Reshaping a minibinder for an archaeal Trm112 family protein

The binder covers a surface of an archaeal Trm112 family protein made of a helix near the N terminus and several loops, where hydrophobic side chains mix with charged ones. Every structure here is computed, and each change in binding is a model's estimate of the interface, with nothing measured.

The target sequence: MCKLKYRLMDILACPMCRNFPLRLIVFSRDSRYSVKETMRCELYCSYHDGLIEQLKETNCKECYSFEITDGLLICQRCGRWYAIIDEIPIMLPDNFRDRKREREFVERWGDKIPPEILKTLSME

The starting 72-residue binder: LREDILAFLESQKRLFDKNEDVDLDVEEEAEKVIDIFENADDGEIVSREIEFRNKNGKLVGEIELVMRRRRR

Predicted structure:
């Protein structure tokens, strides 16, 4: 079974405005196995939250060992955000967003959300 | 590449697959996504609209998967 990894962020863009990269904040992850071979991301390393060209080192063996369960995706161009709940990135159009689910998500993970981002999320 | 696309599509199938019994072949859909990805220019933003239907053909979900083509 294939699992959600940090490296997905080196290919995934905003479904509404098409901006790349999406910023990823991880709230919960599993560590399942060691890996012997990894590949450095091309443009964006979501594990170190930085552009590859500006990072001296990337710990890709550690990165590959994690499987993301819960987190937050943020498009810094349009300001939209997308929850990751139980390994599911919920990247729905504005009309299909579930405000109750989003409120519960923010309540559950609010302690881990940077304050400047938490303010933006609460303005739903 | 293929593993990440599969993980994403499987997650999206679970999003819509409550009591709706979604009839989507994730591996077949992943191959279509990979084909679009591999035929794009390096660095190009590409996308695919993916419809999730139940066995009766009713549309129960729809996503737009947007990706940047990796080089190599």
């Amino acid at each position: 079974m294939c699992k959600l990894k940090y490296r997905l962020m080196d290919i995934l863009a905003c479904p509404m405005c098409r901006n790349f990269p999406l910023r990823l904040i991880v709230f919960s992850r599993d560590s399942r196995y060691s890996v012997k071979e990894t590949m450095r991301c091309e443009l964006y390393c979501s594990y170190h939250d930085g552009l590859i060209e500006q990072l001296k080192e990337t710990n890709c063996k550690e990165c590959y060992s994690f499987e993301i369960t819960d987190g937050l995706l943020i498009c810094q161009r349009c300001g939209r955000w997308y929850a990751i709940i139980d390994e599911i990135p919920i990247m729905l159009p504005d009309n299909f967003r579930d405000r109750k689910r989003e409120r519960e998500f923010v309540e559950r993970w609010g302690d881990k959300i940077p304050p400047e981002i938490l303010k933006t999320l609460s303005m739903e | 590449l293929r593993e990440d696309i599969l993980a994403f599509l499987e997650s999206q199938k679970r999003l819509f697959d409550k009591n709706e019994d979604v009839d989507l072949d994730v591996e077949e859909e992943a191959e279509k996504v990979i084909d679009i990805f591999e035929n794009a220019d390096d660095g190009e933003i590409v996308s695919r609209e993916i419809e999730f239907r139940n066995k009766n053909g009713k549309l129960v979900g729809e996503i737009e998967l947007v990706m940047r083509r990796r080089r190599r």

The binder's first helix lies against target residues including C2, R7, L12 and I88, while its second strand pairs with the target backbone at I11 and A13. Each variant is built on and compared with the incumbent, the best design so far.

The first variant changes F to K at position 8, I to V at 45 and R to M at 71, and is predicted to diminish binding greatly. It yields no reliable pose. In the incumbent, helix residue F8 rests on target L12, P89 and M91, while I45 and R71 hydrogen bond to target R18 and E42. Placing a charge against that hydrophobic patch is the likeliest problem, though it is not tested alone.

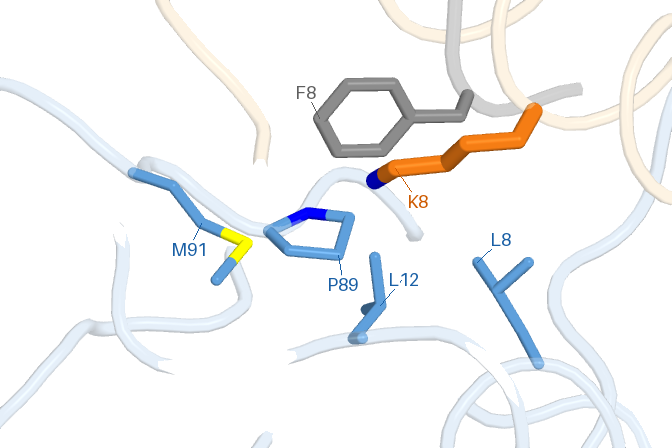
F to K at position 8 near target L8, L12, P89 and M91, with the old side chain gray, the new one orange and target residues blue. In every panel, a dashed line is a polar contact in that particular model; the text counts only contacts that most of the models share.

Changing L to V at position 15 and R to W at 70 gives a predicted loss. In the binder's tail, tryptophan keeps target I11 and adds R7, D10 and E42. On the helix, however, valine only grazes target I88, and binder E3 loses its salt bridge to target R7. These losses may outweigh the added contact.

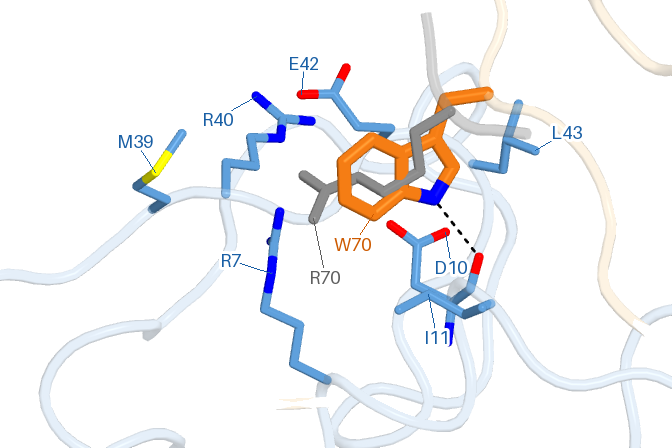
R to W at position 70, with target R7, D10, I11 and E42.

The combination of S to K at position 11, R to Y at 14 and R to F at 70 is disfavored by the calculation. Lysine pairs with target E87, tyrosine meets I88 and phenylalanine touches R7 and I11. Meanwhile binder E3, D4 and L6 lose contacts with target R7 and C2, suggesting that the start of the helix sits less well.

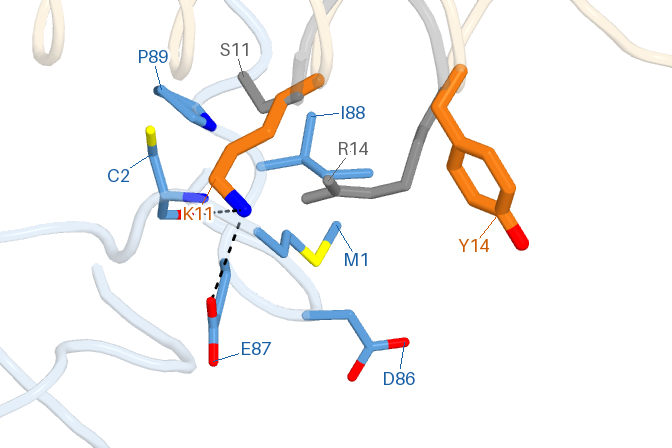
S to K at position 11 and R to Y at 14, with target C2, E87 and I88.

Changing R to Q at position 72 leaves predicted binding about the same. Neither residue holds a lasting target contact from the end of the tail, and the mutation is not kept.

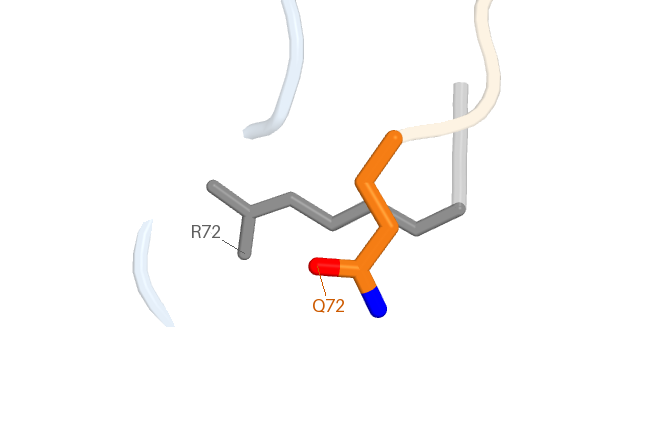
R to Q at position 72, with the old binder overlaid on the new pose and no target residue close enough to show.

Next, E to L at position 10 with S to W at 11 is predicted to diminish binding. Leucine finds no stable partner, and tryptophan trades serine's contact with target I88 for K3, L4, L8 and P89. Binder E3, D4 and L6 again lose contacts, so a large residue at 11 may displace the helix.

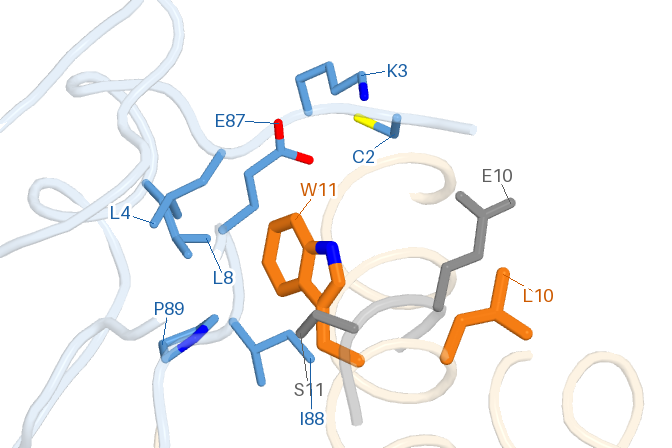
S to W at position 11 and E to L at 10, with target K3, L4, L8, I88 and P89.

Changing L to F at position 6, F to Y at 37 and I to T at 45 is neutral in the calculation. Positions 6 and 45 keep their contacts with target C2 and R18, while 37, on the second helix, loosens against target I11. The starting design remains the incumbent.

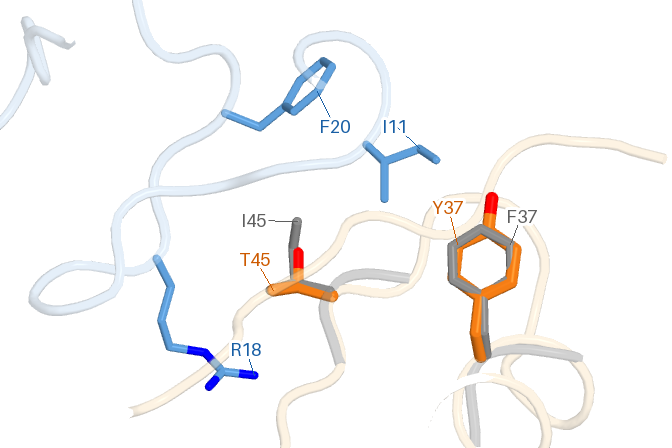
I to T at position 45 and F to Y at 37, with target I11, R18 and F20.

A variant with L to F at position 1, D to E at 4 and R to P at 70 is predicted to boost binding. Where leucine only brushed target I11, phenylalanine lies against R7, D10, I11 and E42. The longer acid at 4 keeps the salt bridge to target R7 and also reaches L8, while proline largely withdraws from target I11. Fuller coverage of the target helix plausibly explains the gain, and all three mutations carry forward.

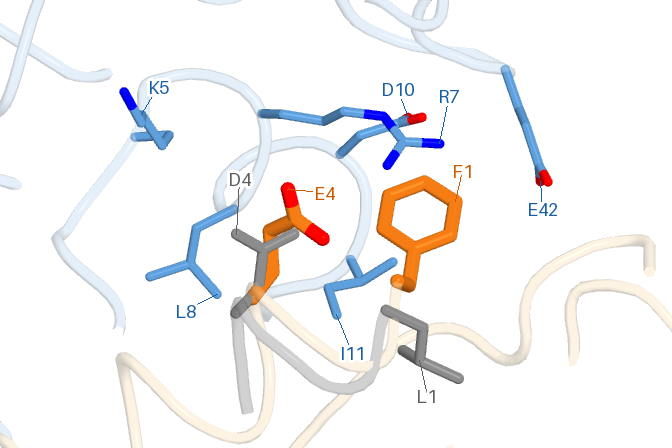
D to E at position 4 and L to F at 1, with target R7, L8, D10, I11 and E42.

Changing R to Q at both positions 71 and 72 brings a predicted gain and a new incumbent. Binder Q71 keeps the backbone hydrogen bond to target E42 but drops the contact with L43, and binder Q72 only skims the target. These contacts do not explain the improvement.

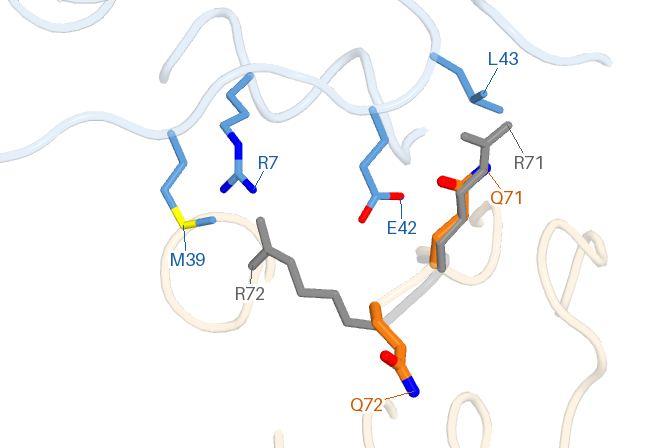
R to Q at positions 71 and 72, with target M39, E42 and L43.

With F to Y at position 1, S to V at 11 and R to Y at 68, the predicted loss is large. Binder Y1 adds hydrogen bonds, and V11 still touches target I88. On the second strand, Y68 preserves backbone pairing but gives up arginine's salt bridges to target D10 and E42. Leaving those acids without their positive partner is a likely cost.

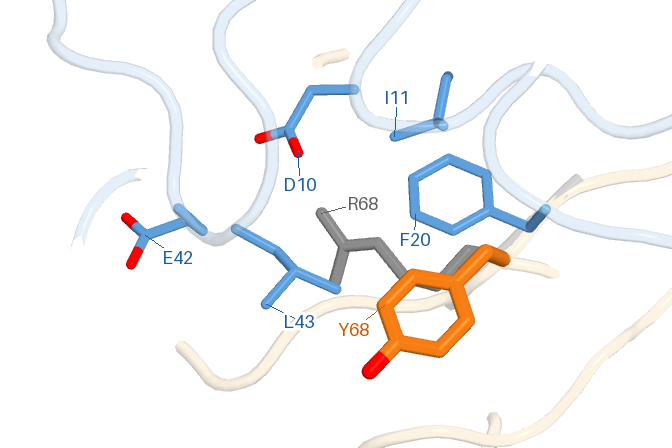
R to Y at position 68, with target D10, I11, F20, E42 and L43.

Pairing F to L at position 1 with F to Y at 16 is strongly disfavored by the calculation. Leucine retains only target I11, losing R7, D10 and E42, and tyrosine on the first helix slips away from target L92. This fits a role for the ring at position 1, although either mutation could contribute.

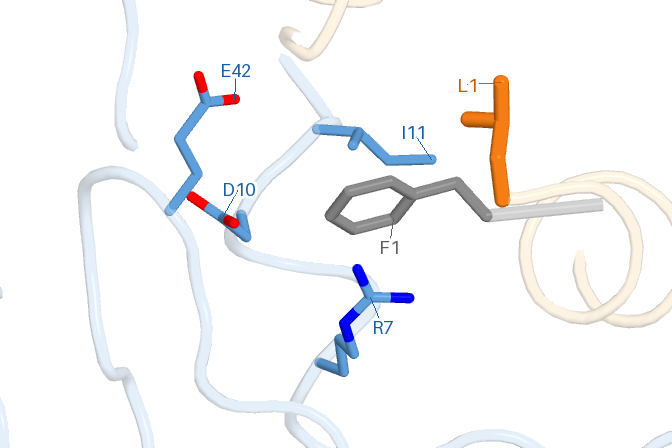
F to L at position 1, with target R7, D10, I11 and E42.

Changing S to D at position 47 and R to H at 68 is predicted to diminish binding. On the first strand, aspartate turns a hydrogen bond with target R18 into a salt bridge. Histidine, shorter than arginine and mostly uncharged, loses the bridges to target D10 and E42, which may matter more.

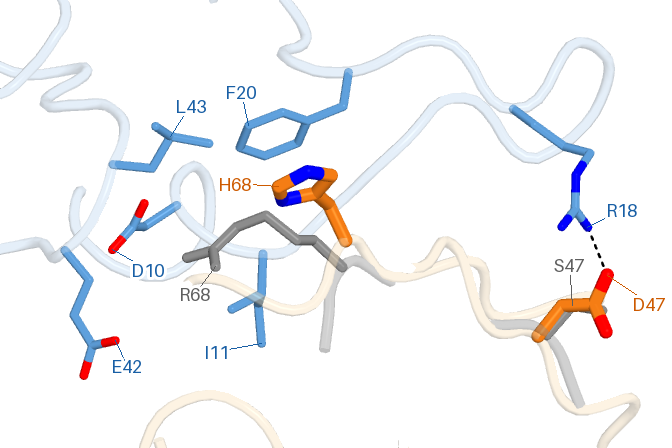
R to H at position 68 and S to D at 47, with target D10, R18, F20 and E42.

For F to M at position 8 with L to I at 15, the result is a predicted loss. Isoleucine extends beyond target I88 to I90 and L92, but methionine holds only target L8 and L12, releasing P89 and M91. Binder F1 also loses much of its packing. The ring at 8 may anchor the helix by spanning both parts of this patch.

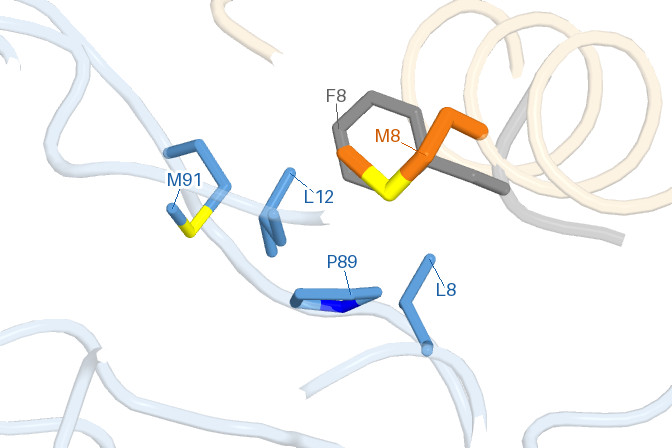
F to M at position 8, with target L8, L12, P89 and M91.

Together, E to D at position 3, P to L at 70 and Q to E at 71 are predicted to diminish binding sharply. Aspartate and leucine make closer contact, with target C2 and with I11 and E42 respectively. But binder E71 puts a negative charge beside target E42, and the second strand loses packing against target D10 and L12. Repulsion and a disturbed strand are both plausible causes.

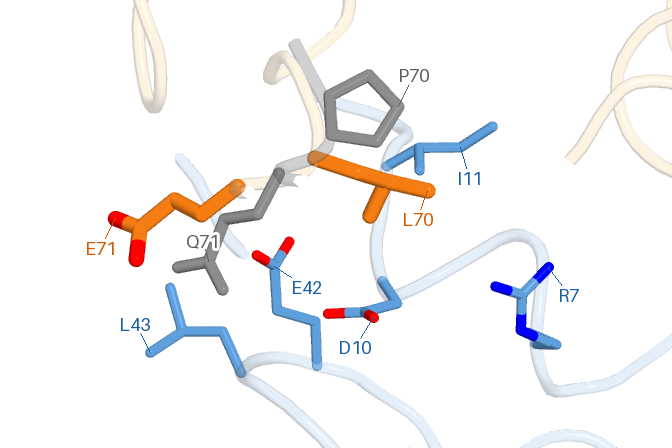
P to L at position 70 and Q to E at 71, with target D10, I11 and E42.

Changing F to Y at position 1, E to G at 4 and S to E at 11 produces a large predicted loss. Tyrosine hydrogen bonds to target D10 but leaves E42. Glycine abandons target R7 and L8, salt bridge included, and tends to weaken helices, while the new glutamate sits near the like charge of target E87. Any of these could contribute.

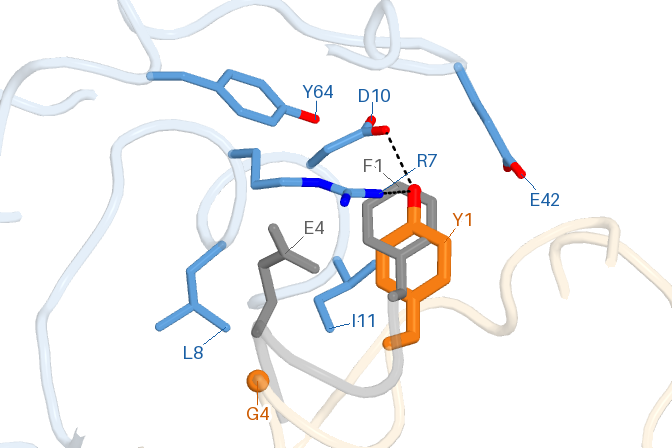
F to Y at position 1 and E to G at 4, with target R7, L8, D10, I11 and E42.

A lone mutation, D to P at position 42, is favored by the calculation and joins the incumbent. This binder loop position has no persistent target contact before or after, although binder L15 now reaches target I90. Proline may stiffen the loop and help indirectly.

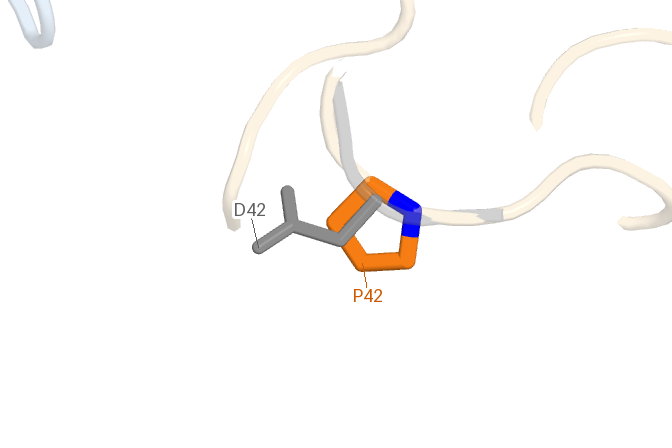
D to P at position 42, with no target residue close enough to show.

Changing F to E at position 1, I to M at 5 and R to V at 68 gives a predicted loss. Methionine on the first helix settles against target I11, but glutamate replaces the ring's packing with a like charge near target E42. Valine keeps backbone pairing yet loses the bridges to target D10 and E42. Both changes appear poorly suited to this acidic patch.

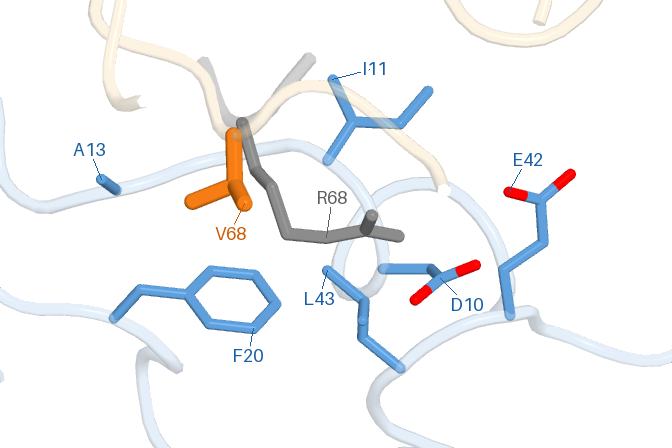
R to V at position 68, with target D10, I11, F20, E42 and L43.

The best design overall carries F1, E4, P42, P70, Q71 and Q72, and is predicted to bind far better than the start: FREEILAFLESQKRLFDKNEDVDLDVEEEAEKVIDIFENADPGEIVSREIEFRNKNGKLVGEIELVMRRPQQ

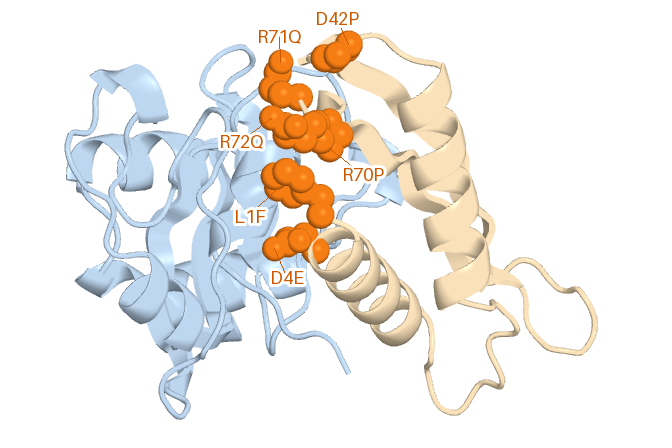
The final complex, with the target pale blue, the binder pale orange and side chains that differ from the start as orange spheres.

The predictions favor a binder with phenylalanine at position 8 spanning target L8, L12, P89 and M91, and another at position 1 covering target R7, D10, I11 and E42. They also favor glutamate at 4 facing target R7, small serine at 11, and hydrophobic residues at 15 and 16 against target I88, I90 and L92. On the second strand, positions 66 and 68 pair with the target backbone, with arginine preferred at 68 to meet target D10 and E42. Proline at 42 and the glutamine pair in the tail are favored for less obvious reasons.

Most mutations come in groups, so individual preferences are largely inferred. With that caution, the predictions argue against a charge at 8, bulk at 11, glycine at 4, losing the arginine at 68, and acids beside target E42 or E87.